# Changing a Minibinder Against a Mycobacteriales Toxin

The target is a toxin from Mycobacteriales: MAKASNSISLDMGVDEAWAAASDLARFDEWLVLHDGWRGDVPEALSEKLKVTSVVSVKGVRVRFDWVIDRYRPPTEIRLSGSGKGGIKAKLDLTIAQSGEGSSVTLGIDLGGLPLIGPAGKAAAKAVEGDLSVSLENFGRYSLRSSDRMVAGRE

The starting binder is: DEEDLAEDLKLFRGFDRVDWAAILEELDYTDEEFEEDFRREERRLQRELRKETDPLEKLFIRALLRMERRLARRFRRYRRRRRRQ

The two are predicted to dock like this:
Amino acid sequence: MAKASNSISLDMGVDEAWAAASDLARFDEWLVLHDGWRGDVPEALSEKLKVTSVVSVKGVRVRFDWVIDRYRPPTEIRLSGSGKGGIKAKLDLTIAQSGEGSSVTLGIDLGGLPLIGPAGKAAAKAVEGDLSVSLENFGRYSLRSSDRMVAGRE
Amino acid sequence: DEEDLAEDLKLFRGFDRVDWAAILEELDYTDEEFEEDFRREERRLQRELRKETDPLEKLFIRALLRMERRLARRFRRYRRRRRRQ
Repeated sequence: MAKASNSISLDMGVDEAWAAASDLARFDEWLVLHDGWRGDVPEALSEKLKVTSVVSVKGVRVRFDWVIDRYRPPTEIRLSGSGKGGIKAKLDLTIAQSGEGSSVTLGIDLGGLPLIGPAGKAAAKAVEGDLSVSLENFGRYSLRSSDRMVAGRE
Repeated sequence: DEEDLAEDLKLFRGFDRVDWAAILEELDYTDEEFEEDFRREERRLQRELRKETDPLEKLFIRALLRMERRLARRFRRYRRRRRRQ
């Protein structure tokens, strides 16, 4: 299975980090693997909610139909996804208290039919790098998110 | 349906632009390990193709099989050049 996970520490508290991380409509501002949603992304999230996105790794794009299969604000959201050809993915974002701040962990588990052989191992290596970059982006995005929300973007 | 298939195949086109041989080199494959993994995956995809009844899923399994075969050809060529050094 192709698994990658990484964490970043932030000076902001859990609730503030959650507000930034759980805003699915703004994933394109920080999550490198995300190449857009197809259809609507509701403002109110819950378990069993269905959304569709495109995941991009090194320019290779796959459409995934996702279900939110764990929703525990302000600490966890998990999406389980299916693509054509038996491709599966899980995307897990967790937030924990860390001293006076927070720790954000982003994980992806790519699996299913095509991801056991050499192509899958290459994809896992590429994903590992993209998660690291995404968390660096998240640090900057979470600071900007407060300023942009005040400015009324939408 | 057919519109979803066309979009999915268009999105998947980017495979050929990626230097997969360089990425695979970072995995520290021996020649024997690579060939075993490739043959195992090739046989697995062939079995899944025979089992699948949905024509749209079959097209994607064929695309995945073509992808693995192209990757194997590229990686074998990469290994041959390195051994001549």

All structures and binding effects described here are inferred by computation, not observed in experiments.

## L11→Y and E68→R

Does a variant with L11→Y and E68→R bind better or worse than the starting template?

Prediction: Much worse. In the template, binder L11 touches target V54 and R61, and binder E68 hydrogen-bonds to the backbone of target A119. The variant cannot be placed reliably, so contacts cannot show whether added bulk or reversed charge is responsible.

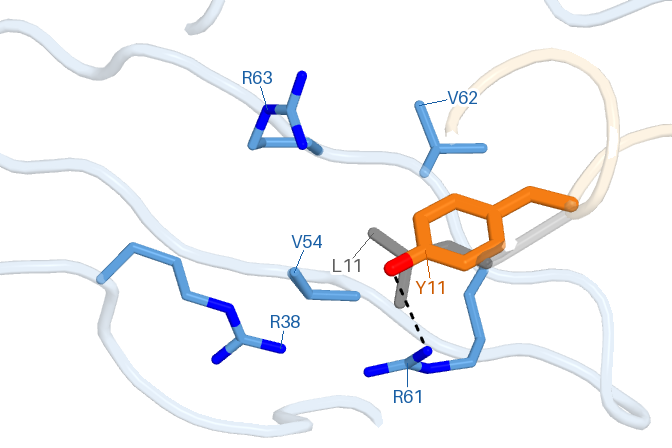
L11→Y near target V54, R61 and R63, with the old side chain gray, the new one orange and target residues blue. Here and below, any dashes link polar atoms that lie close in one sampled model; the description keeps to bonds found in a majority of the models.

## D28→G and Y29→F

Does binding rise after D28→G and Y29→F?

Prediction: No, it falls sharply. These binder loop residues contribute little direct contact: D28 has no stable partner, and Y29 only grazes target P118 and K121. The variant has no dependable pose. Glycine may loosen the loop, but the contacts leave the drop unexplained.

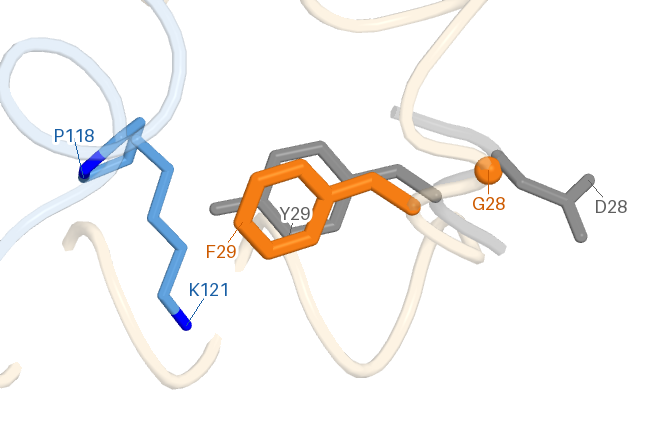
D28→G and Y29→F beside target P118 and K121.

## D8→L and R44→F

Are D8→L and R44→F favorable for binding?

Prediction: Neutral, so the template stays. On the binder's first helix, L8 gives up aspartate's salt bridge to target R63. On the third, F44 still lies against target L113 and I116 but loses arginine's hydrogen bond to the L113 backbone. New contacts elsewhere may compensate.

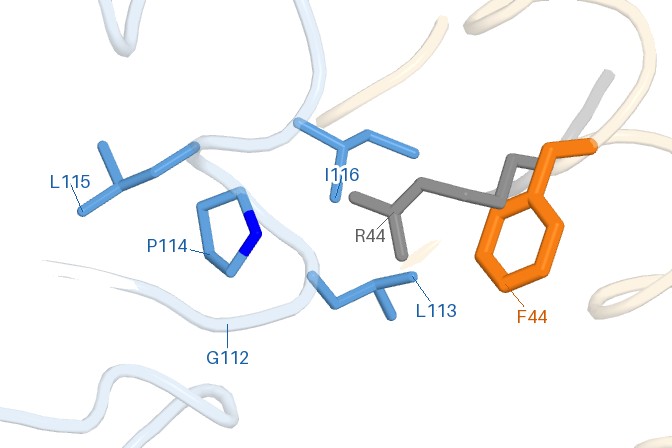
R44→F beside target L113 and I116.

## L45→I

Is the L45→I variant a better or worse binder than the template?

Prediction: Better, and it becomes the template. Leucine, on the binder's third helix, only brushes target L113, whereas isoleucine rests against it. Branching closer to the backbone probably fits this hydrophobic loop residue more snugly. Binder D8 also gains a salt bridge to target K84.

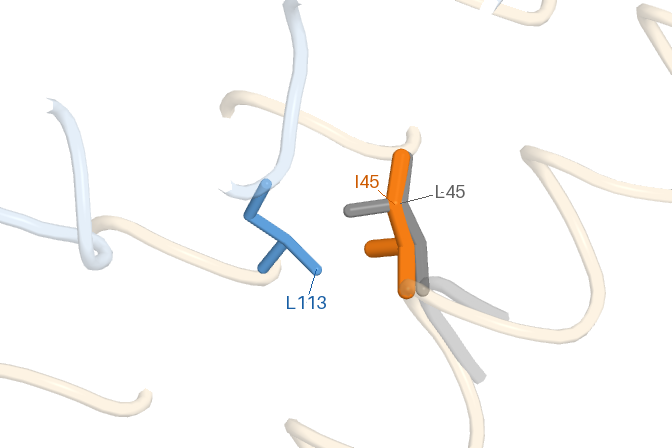
L45→I beside target L113.

## L11→K, L27→D, E41→S and E57→D

Do L11→K, L27→D, E41→S and E57→D raise binding?

Prediction: No, it falls. Binder K11 loses target V54, and binder D27 touches only K125 where leucine also reached target K121 and A122. Binder S41 keeps target I116, but the shorter D57 loses a hydrogen bond to the target's G85 backbone. Replacing hydrophobic contacts with charges may hurt, though no change is isolated.

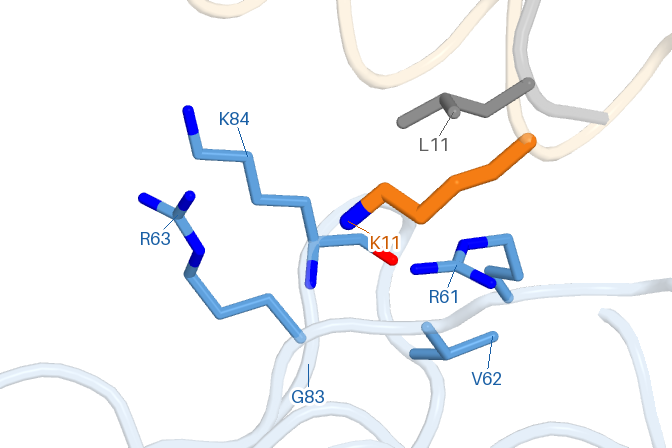
L11→K near target R61 and V62, with the old binder laid onto the new pose.

## L5→E, F12→E, Y29→Q and F34→W

Is the combination of L5→E, F12→E, Y29→Q and F34→W favorable?

Prediction: No, strongly unfavorable. In the template, binder L5 meets target K84, binder F12 covers target V60 and V62, and binder Y29 and F34 touch target P118. No trustworthy pose emerges for the variant. Placing a charge against the valines is one plausible cost.

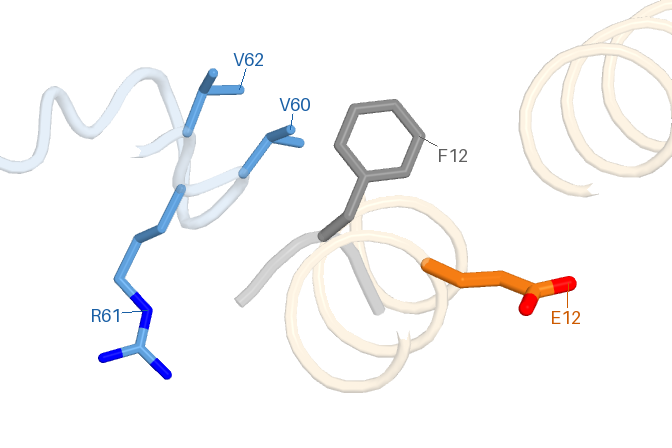
F12→E near target V60, R61 and V62, with the variant laid onto the earlier pose.

## L27→F

Does the L27→F variant bind the target better or worse than the template?

Prediction: Neither, it is about the same, and L27 stays. On the binder's second helix, phenylalanine keeps target K121 and A122 while trading K125 for P118. Either large hydrophobic side chain seems to suit this target helix.

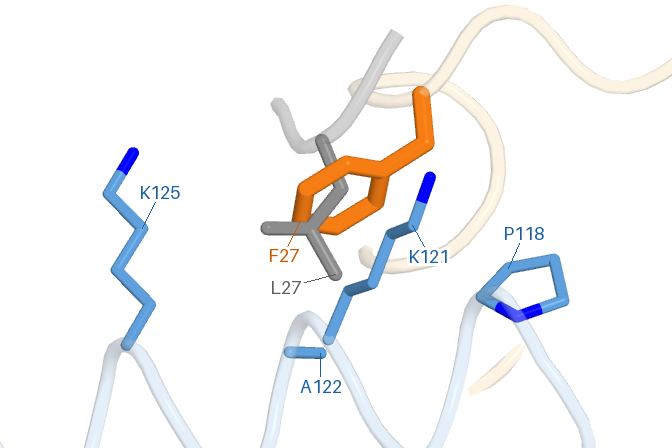
L27→F among target P118, K121, A122 and K125.

## D8→Y

Does binding increase with D8→Y?

Prediction: No, it falls. Binder D8 forms salt bridges with target R63 and K84, while tyrosine merely leans on K84. Lost charge pairing may matter, but the earlier variant containing D8→L is neutral, so the ring's bulk could also contribute.

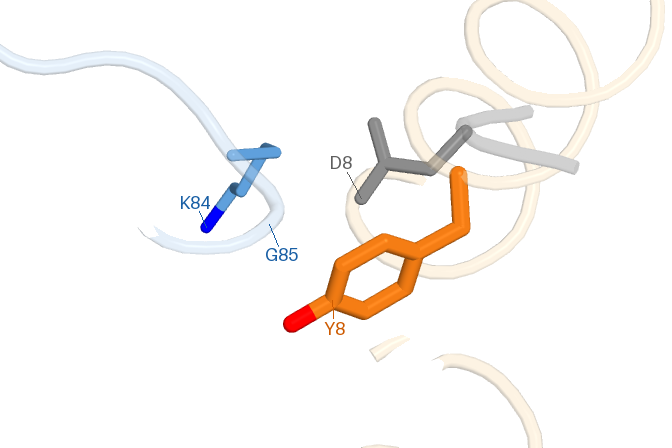
D8→Y near target K84 and G85, with the old binder laid onto the new pose.

## I23→V

Is I23→V a favorable change?

Prediction: Yes, and it is carried forward. On the binder's second helix, isoleucine touches target A122, while the smaller valine meets K58 in a target loop. The helix may settle more comfortably, although this exchange does not clearly explain the gain.

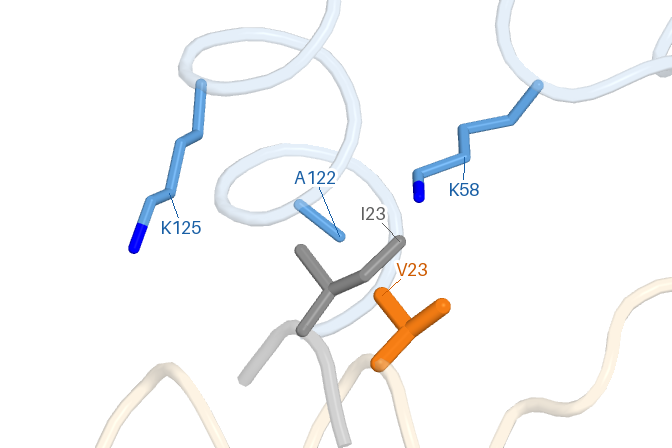
I23→V near target K58, A122 and K125.

## L11→V and R44→Q

Does the variant with L11→V and R44→Q bind better or worse than the template?

Prediction: Better, so both join the template. Binder position 11 moves from target V54, R61 and R63 to V62, K84 and G85, and binder D8 gains a hydrogen bond to the G85 backbone. Binder Q44 keeps target I116 but releases L113. The first helix appears to find a new seat, though either change could supply the benefit.

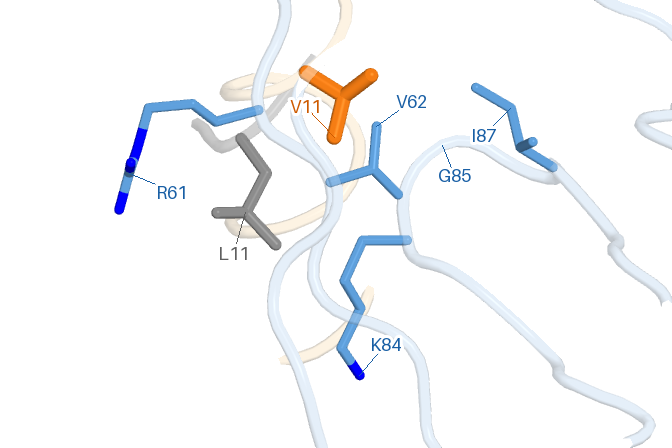
L11→V near target V62, K84 and G85, with the old binder laid onto the new pose.

## D37→W

Does D37→W strengthen binding?

Prediction: No, it weakens greatly. D37, on the binder's third helix, touches target P118 and forms a salt bridge with K121. Tryptophan touches both, plus target G117, but cannot pair with the lysine's charge. Extra surface apparently makes a poor substitute.

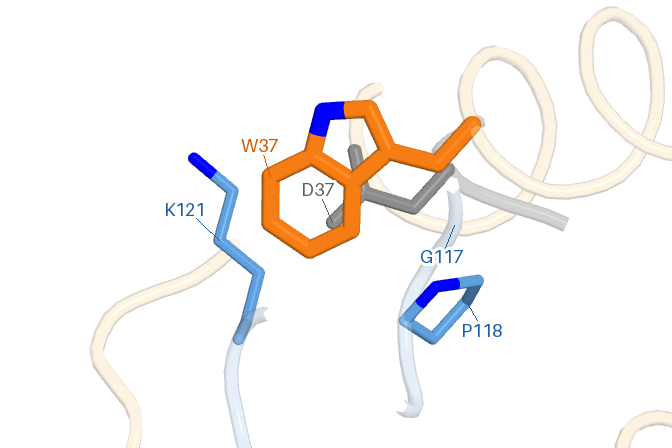
D37→W beside target G117, P118 and K121.

## L27→V and D37→S

Do L27→V and D37→S favor binding?

Prediction: No, they are highly unfavorable. Binder V27 no longer reaches target K125, and binder S37 keeps target P118 but loses the K121 salt bridge. Both a large and a small replacement for D37 now accompany steep drops, suggesting that its charge matters, though V27 may share the blame.

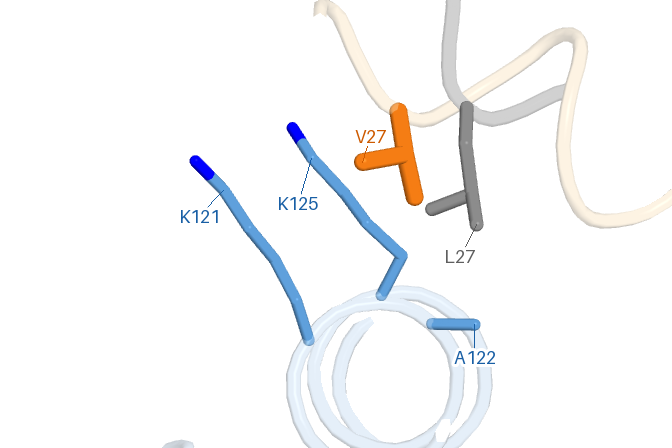
L27→V beside target K121, A122 and K125.

## E41→A and L64→V

Does the variant with E41→A and L64→V bind better or worse?

Prediction: Better, and it becomes the template. Binder A41 retains target I116 while losing G117, and V64, on the binder's fourth helix, retains target L113 and P114. Elsewhere, binder F12 gains target P114. Together, the smaller nonpolar side chains may accommodate this hydrophobic loop more easily.

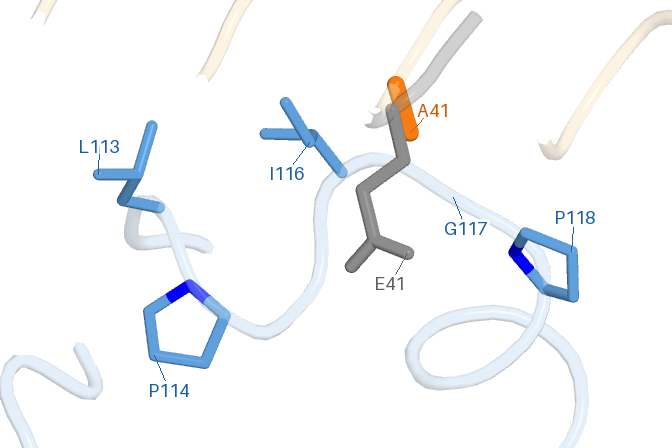
E41→A near target I116, G117 and P118.

## F34→W and F60→W

Does binding go up after F34→W and F60→W?

Prediction: No, it goes down. Binder W34 still meets target P118, while binder W60 adds target L113 and P114 to its G85 and G86 contacts. Binder Y29 loses target P118. The larger rings may crowd the interface despite touching more of it.

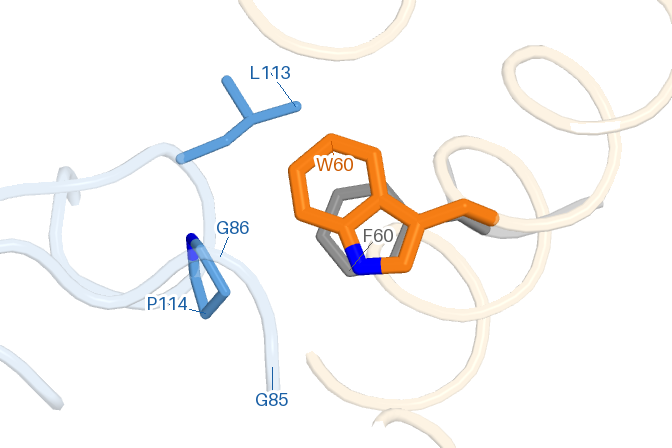
F60→W among target G85, G86, L113 and P114.

## I45→M

Is I45→M favorable for binding?

Prediction: Neither favorable nor harmful, so I45 stays. Methionine keeps target L113 and extends to I116, while binder M67 loses target P114 and binder Y29 loses target P118. These gains and losses may cancel.

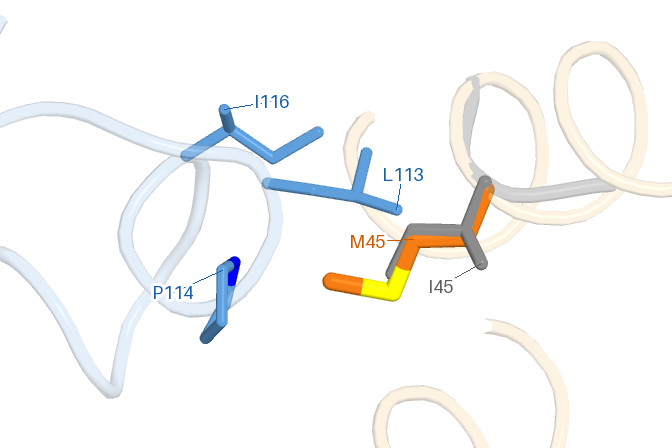
I45→M beside target L113, P114 and I116.

## D4→E, F12→L, G14→S and E68→H

Is the variant with D4→E, F12→L, G14→S and E68→H a better or worse binder than the template?

Prediction: Better, and all are kept. Binder E68 only skims the target loop, whereas H68 hydrogen-bonds to the backbone of target L113 and P114 and rests against I116. On the binder's first helix, E4 loses the salt bridge to target K84, L12 keeps target P114 but not G85, and S14 remains marginal beside target V60. Histidine offers a tempting explanation, but no variant tests it alone.

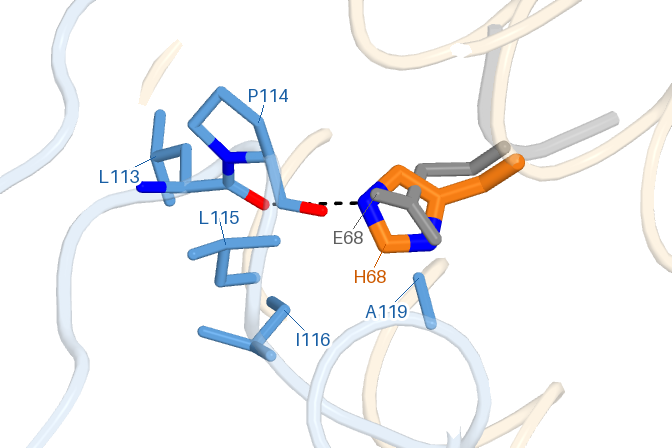
E68→H beside target L113, P114 and I116.

## F34→A

Does binding rise with F34→A?

Prediction: No, it stays flat, and the template keeps F34. Alanine loses the ring's contact with target P118, but neighboring binder F38 picks up that proline, perhaps covering the loss.

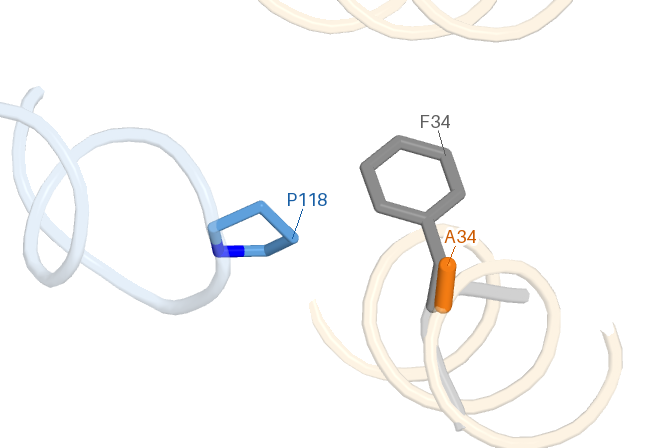
F34→A beside target P118.

## What this target wants from a binder

The best design carries D4→E, L11→V, F12→L, G14→S, I23→V, E41→A, R44→Q, L45→I, L64→V and E68→H, and is predicted to bind far better than the starting binder.

Its sequence is: DEEELAEDLKVLRSFDRVDWAAVLEELDYTDEEFEEDFRRAERQIQRELRKETDPLEKLFIRAVLRMHRRLARRFRRYRRRRRRQ

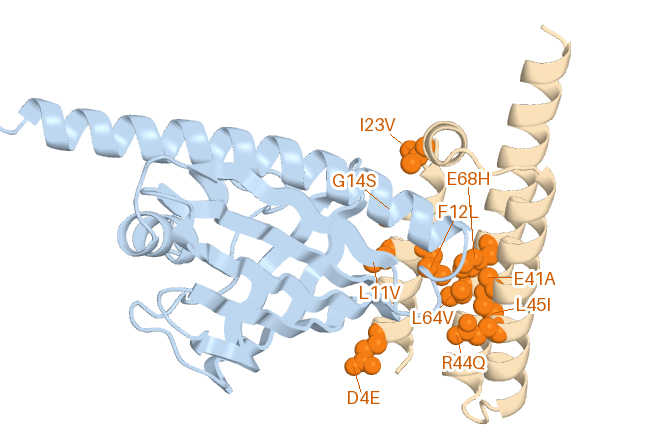
The final complex, with the target pale blue, the binder pale orange and side chains that differ from the start as orange spheres.

Along the target helix from P118 to A126, the predictions favor a hydrophobic binder face built from W20, V23, L24 and a leucine or phenylalanine at 27. Beside it, they strongly favor binder D37, paired with target K121.

Around the target loop from L113 to I116, they favor isoleucine or methionine at binder position 45. Compact A41 and V64, polar Q44 and hydrogen-bonding H68 also appear to suit this loop, as binder V11 suits target K84 and G85, though each arrives alongside other changes.

The predictions argue against removing the binder's charge at 37 or putting tyrosine at 8. Less certainly, because the changes come in groups, they discourage charges at binder positions 11, 12 and 27, tyrosine at 11 with arginine at 68, tryptophans at 34 and 60, and altering the loop at 28 and 29. Modest adjustments of shape generally fare better here than added bulk.